# Nanobody design against a DUF3558 domain-containing protein

Target, the DUF3558 domain-containing protein of Actinokineospora spheciospongiae: MASLDPCEMLTDAQKRTLGVTGEPKPNETTSSKYCQWQVDDNPAVPDGYALGVLVFPESGIDQVNAVGEKTPVTVGSRRAIQSVRAGGSVCAISIEVTATSRVDVQASGDDAPELCTAALDAAKVVEPELP

Starting nanobody (both chains numbered sequentially): QVQLQESGGGLVQAGGSLRLSCAASGRDFSIIDMGWFRQAPGKEREFVAAIDFLFDRTNYADSVKGRFTISRDNAKNTVYLQMNSLKPEDTAVYYCAADAYDPRGTDTAYWGQGTQVTVSS

Predicted starting complex, target first:
């Protein structure tokens, strides 16, 4: 977990597949490291969205809180939680890494239905890169 | 644990303005997004406005778009709701809510106690 770099988790080919058009923007909080990219080349979301990959070394999927709807999903063979945030302008897929750690893949934009699909598609690309 | 404290409610005449504030406090947490919900007597609680702290995006319910503005203090975990052109139908208890990453927290979102806004005709 501590050695994961969210800005290096996607290859250039994976970025093209997801429609990434912007440069990586690294950031961090006390609880996570994350990276974000603009996505403008995904025809399913023509207005574009911001993609985020967030590494949480000390928080598992059973600690995901959200005001909006939470839905259990599966990504590859991993347990995950889909959550809607910010009144529908953010959808996150929280992927279990260990019982106490996770990676979130989130999409932020104008409307939740397309955002959740986009976040799940990106999560499926990210999941094979997880330990 | 994260605690939310609202302020700024009160009584105002139709067409007037109010500014609500919500401050998050606690230890070892990171706010992901914050927003406002409201509940009028006899109605279900409804979304009003939110701001995503990670991507700096705002979102509004259609009923308040153009009249209300959500903003945040960059140095603090505090959001504001500027409410202009208030109407009697805006009368409600306004609740601050937050989604936060908190290693000591549970899987439930954080809510304030609410502040009353009353708009008289």

All structures and binding effects here are computed predictions, not measurements.

## Around target T29 to Y34

The first design combines S30E in CDR1 with T108S in CDR3. Binder S30 only grazes target T29, T30 and S31, and T108 grazes target N65. Once both mutations are in the sequence, affinity is predicted to be higher, and this becomes the running best. E30 rests against target T29 and hydrogen-bonds to the T30 backbone, while binder S108 stays peripheral. Glutamate's longer reach may help, though neither mutation is tested alone.

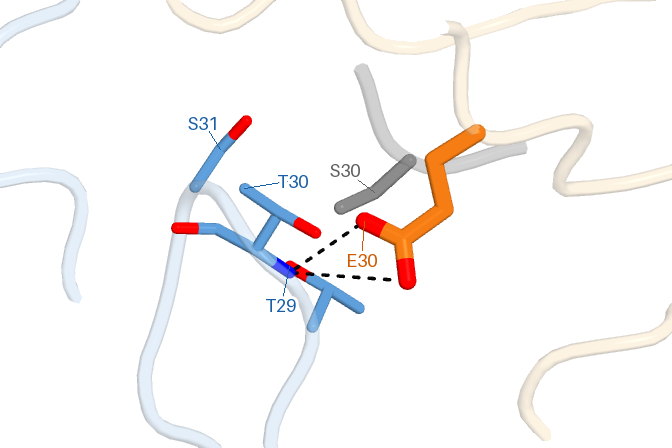
S30E beside target T29, T30 and S31, with the old side chain gray, the new one orange and target residues blue. In every panel, a dashed line is a polar contact in that particular model; only those that persist from model to model count as bonds in the text.

L54M changes a CDR2 leucine that leans on target Y34 and hydrogen-bonds to it through its backbone. Compared with the running best, it produces looser predicted binding and is dropped. Methionine still touches Y34, but the backbone bond disappears, as does binder F55's contact with that tyrosine. The branched leucine may hold the loop in place better.

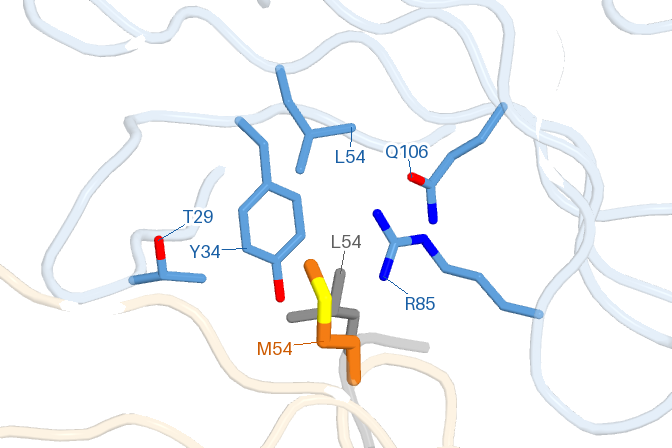
L54M with target Y34, T29, R85 and Q106.

E30S removes the glutamate that meets target T29 and T30, while G105S replaces a CDR3 glycine at the fringe of target Q63. For this variant, predicted binding strength shrinks sharply, so it is discarded. Binder S30 hydrogen-bonds to target T29 and S31, and S105 skims Q63 and N65, but the nanobody settles in a different position. New hydrogen bonds apparently do not ensure a better overall fit.

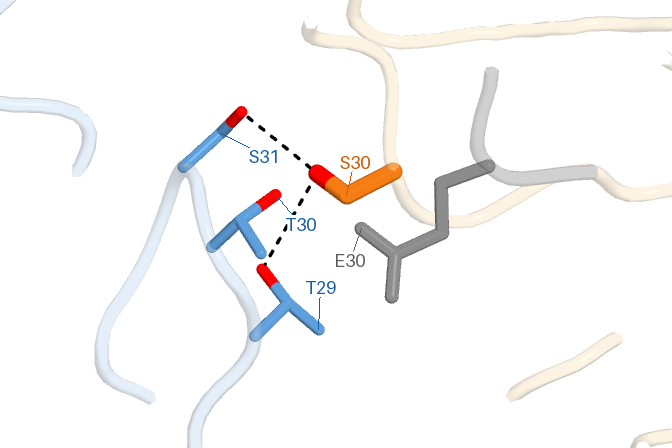
E30S with target T29, T30 and S31.

E30S is next paired with S108I, at a binder serine that just brushes target N65. The pair renders the binder much less potent in the prediction and is not kept. Binder S30 now has no stable contact, and I108 remains marginal. Both designs that revert E30 fare badly, which suggests the glutamate matters, although each carries a second mutation.

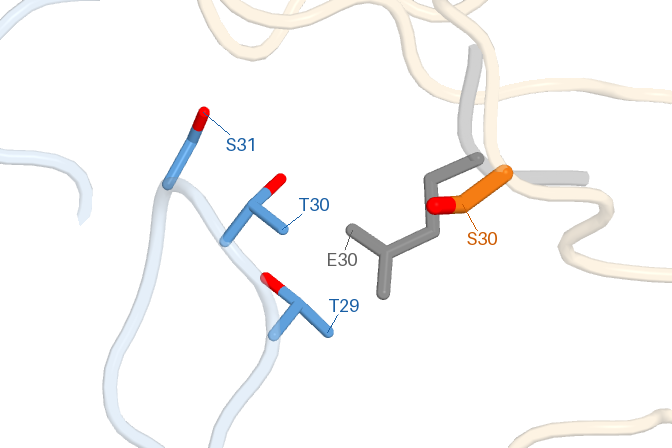
E30S with target residues T29 to S31.

## The target's strands and the R85 to S89 segment

R57L alters a CDR2 arginine that lies against target S108 and hydrogen-bonds to its backbone. Alongside it, Y101N replaces a CDR3 tyrosine resting on target T29 and F56. If the binder takes on both, its predicted engagement is severely impaired, and the running best stands. L57 keeps the contact without the hydrogen bond, and N101 trades the ring's contacts for a bond to target S31. Either loss could be responsible.

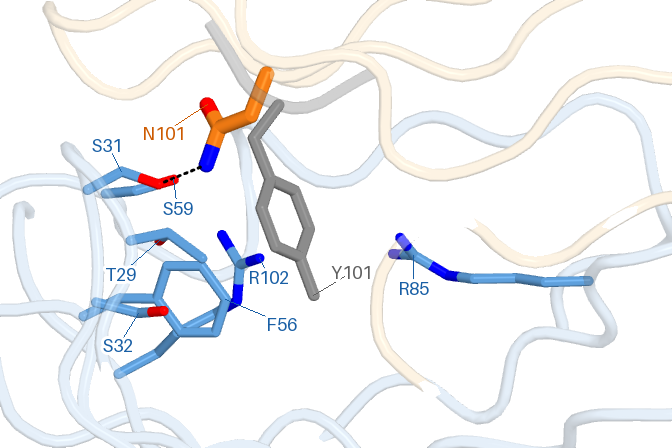
Y101N with target T29, S31, F56 and nearby residues.

D33G removes a CDR1 aspartate that forms a salt bridge with target R85 and touches A86. Once it is in the sequence, computed affinity is higher, making this the running best. Glycine hardly reaches target A86 and G87, while binder F47 moves onto G88 and binder A50 onto G87 and S89. The aspartate's bulk, or the cost of burying its charge, may have outweighed the salt bridge.

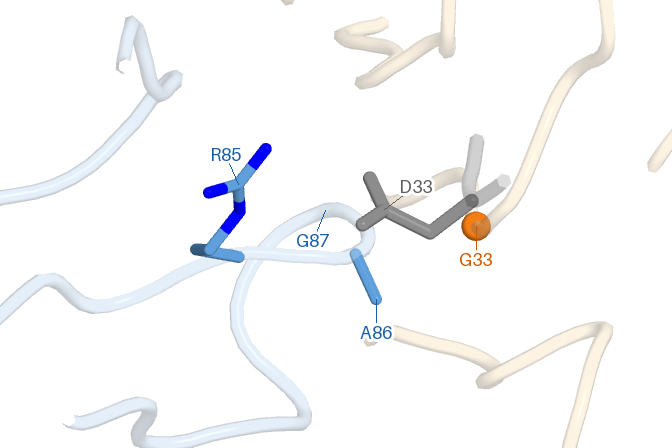
D33G beside target R85, A86 and G87.

F55L changes the CDR2 ring that spans target Y34, Q36, A50, G52, Q106 and S108. It comes with G105L, at a glycine whose backbone now hydrogen-bonds to target S59. Compared with the running best, the pair produces far looser predicted binding and is dropped. L55 reaches only target Q36 and S108, and L105 loses the S59 bond. Leucine probably covers this strand surface poorly, though crowding at binder position 105 may also contribute.

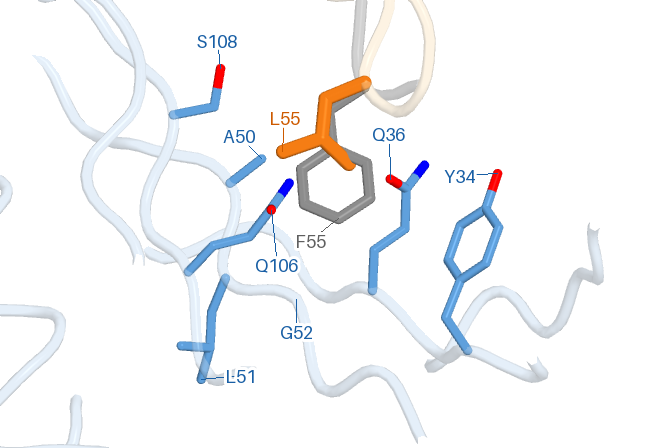
F55L over target Y34, Q36, A50, G52, Q106 and S108.

A50P replaces a CDR2 alanine nestled against target G87, G88 and S89. For this variant, modelled binding strength shrinks greatly, and alanine stays. Proline touches the same residues, so its own contacts do not explain the result. However, binder D99 loses its hold on target A86 and G87, and Y60 its bond to target D110. Proline lacks a backbone NH and may distort the binder strand that supports this region.

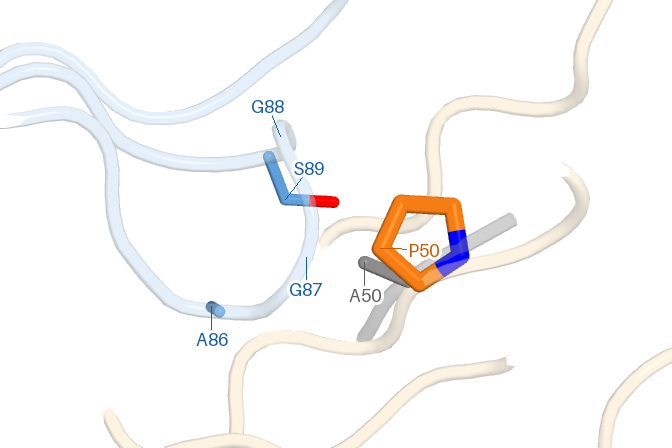
A50P against target A86 to S89.

## Around target F56, V67 and R85

G33P changes the glycine bordering target A86 and G87, and Y101R the tyrosine on target T29 and F56. Together they render the binder far less potent in the model and are discarded. The complex cannot be placed with confidence, so there are no new contacts to interpret. A constrained CDR1 backbone and an added positive charge are both possible causes.

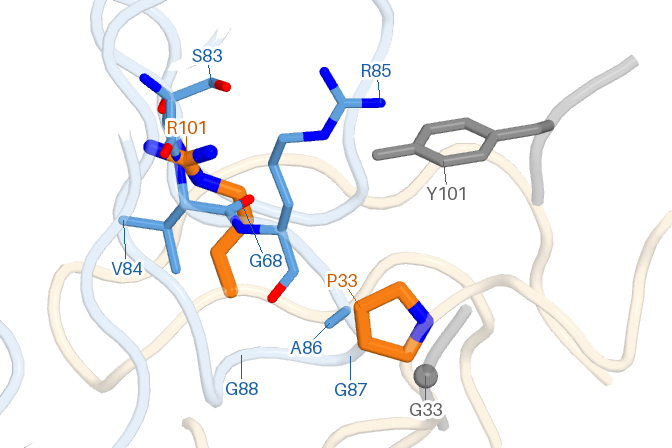
The G33P and Y101R variant laid onto the earlier design's pose, with target residues including R85, A86 and G87.

Y101R, again replacing the ring on target T29 and F56, is now combined with D99L. Binder D99, in CDR3, hydrogen-bonds to the backbone of target V67, A86 and G87 and lies against R85. If the binder takes on this pair, its engagement is expected to be badly impaired, so neither is kept. L99 touches target A66 and R85 without those bonds. R101 still meets F56 but sits near target R85 and R102, where like charges probably repel.

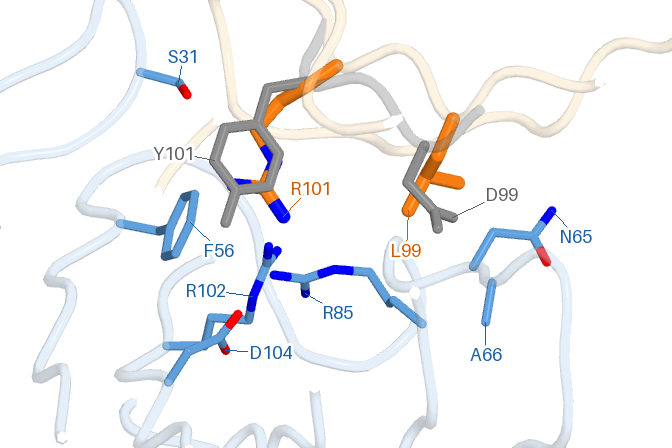
D99L and Y101R with target F56, A66, R85 and R102.

I32F in CDR1 and A98Y in CDR3 enlarge residues that only skim target A86 and V67, respectively. Once both are in the sequence, predicted affinity is much lower, and the running best is unchanged. F32 reaches target F56, while Y98 makes only glancing contact with N65 and V67. The whole binder shifts, and its F47 and A50 lose contacts along target G87 to S89, suggesting that the added bulk is hard to accommodate.

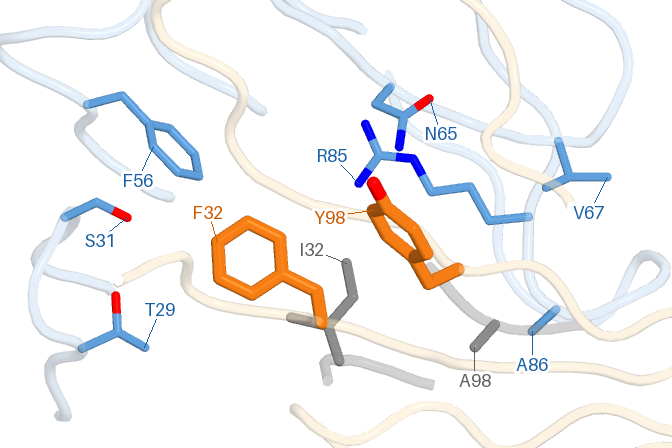
I32F and A98Y with target F56, N65, V67 and A86.

D99L alone tests the aspartate that links the backbone of target V67, A86 and G87. Compared with the running best, it produces much looser computed binding and is dropped. Leucine retains only the contact with target R85. Although similar in size to aspartate, it cannot accept hydrogen bonds, which likely explains the loss. Since D99L is so damaging by itself, the previous D99L design says little about Y101R.

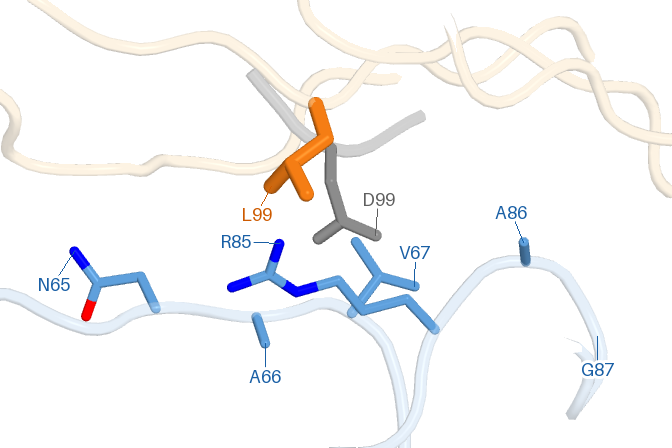
D99L with target V67, R85, A86 and G87.

N59Q lengthens a CDR2 asparagine that hydrogen-bonds to the backbone of target G88 and touches S89, G109 and D110. With it, D99P replaces the aspartate bonded to target V67, A86 and G87. For this variant, predicted binding strength falls steeply, and it is set aside. No reliable binding position emerges. Losing D99 could suffice, which leaves the effect of N59Q unknown.

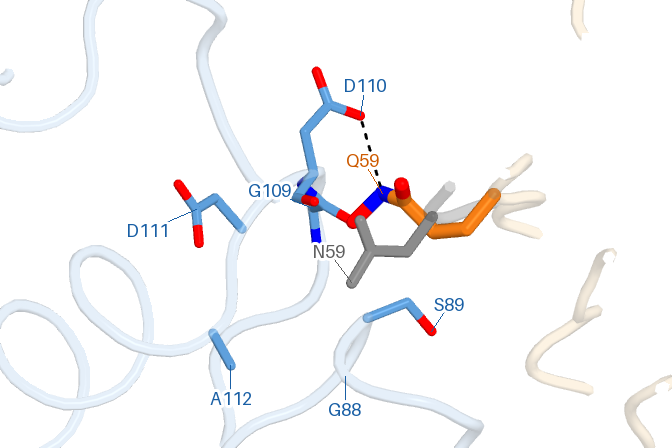
N59Q near target G88, S89, G109 and D110.

## Target S59 to N65 and the surface around Q106

D52N neutralizes a CDR2 aspartate that touches target A86 and V90 and hydrogen-bonds to S108 and, through its backbone, to S89. G105A adds a methyl group to the glycine bonded to target S59. The pair renders the binder far less potent by prediction and is not carried forward. The modelled docking is too uncertain to read. Position 52 may need its charge, or position 105 its flexibility.

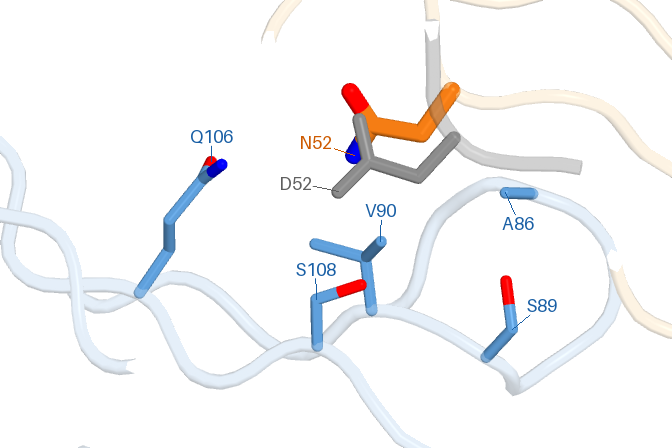
D52N with target A86, S89, V90 and S108.

G33S adds a small side chain where glycine grazes target A86 and G87. D107Q replaces a CDR3 aspartate that forms salt bridges with target R85 and R102, touches V64 and N65, and shares a backbone hydrogen bond with Q63. If the binder takes on both, its predicted engagement is greatly enhanced, and this becomes the running best. Binder S33 and I32 now lie against target R85. Q107 gives up the salt bridges and bonds to the N65 backbone through both its side chain and its own backbone. A closer, neutral fit may explain the gain, but the mutations cannot be credited separately.

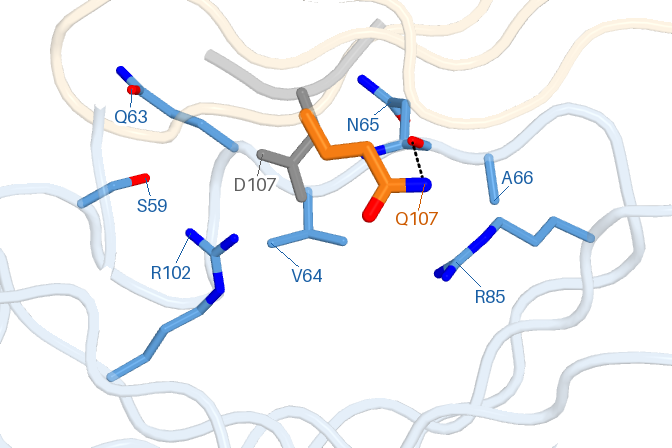
D107Q with target Q63, V64, N65, R85 and R102.

F55Y adds a hydroxyl to the ring covering target Q36, A50, V90, Q106 and S108, while R104S shortens a CDR3 arginine resting on target E58. Once both are in the sequence, predicted affinity is about the same, so the running best is retained. Y55 keeps the ring's contacts and adds a hydrogen bond to target Q106, whereas S104 hardly reaches the target. Both may be tolerated, or a gain may offset a loss.

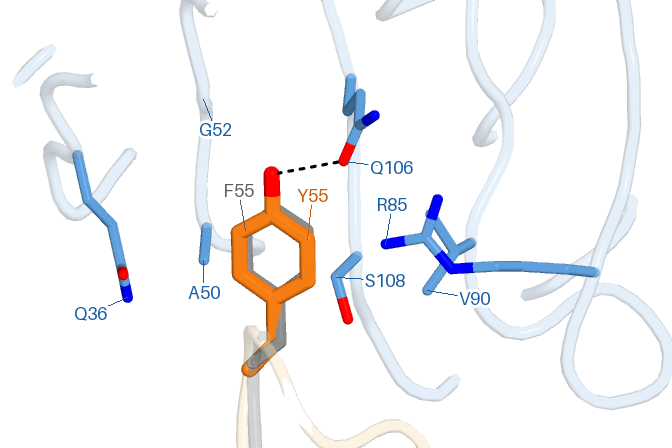
F55Y with target Q36, A50, V90, Q106 and S108.

## What the target wants

The best design overall carries S30E, D33S, D107Q and T108S. It has a confidently modelled interface and is predicted to bind far better than the starting nanobody.

Final sequence: QVQLQESGGGLVQAGGSLRLSCAASGRDFEIISMGWFRQAPGKEREFVAAIDFLFDRTNYADSVKGRFTISRDNAKNTVYLQMNSLKPEDTAVYYCAADAYDPRGTQSAYWGQGTQVTVSS

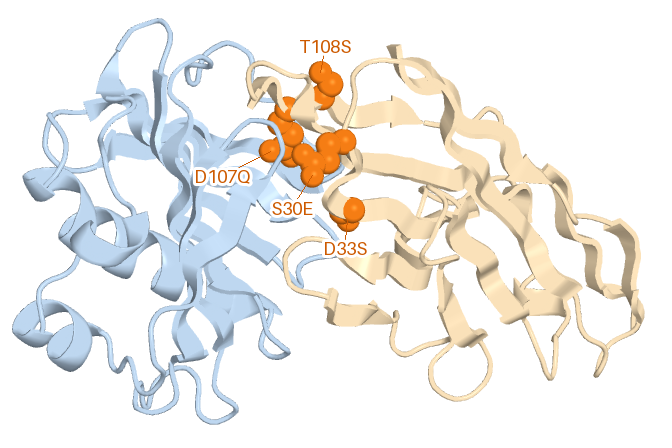
The final complex, with the target pale blue, the binder pale orange and side chains that differ from the start as orange spheres.

The predictions favor an aspartate at binder position 99, bonding to the target backbone at V67, with leucine at 54 and alanine at 50. Position 33, beside target R85, does well with a small neutral residue. Single mutations support these choices.

Paired mutations point less firmly to aromatic rings at binder 55, over the strands around target Q106, and at 101, against target F56. They also favor glutamate at 30 for target T30, glutamine at 107 for the N65 backbone, and glycine at 105. In the final model, binder D52 and R57 form salt bridges with target R85 and D110, N59 bonds to the backbone of target A86 and G87, and framework F37 and W111 cover target V67.

The predictions argue against proline at binder 50 and, more tentatively, at 33 or 99, against added bulk at 32 and 98 together, and against positive charge near target R85 and R102. A salt bridge is not worth keeping for its own sake, since predicted binding improves in the designs that give up those of binder D33 and D107.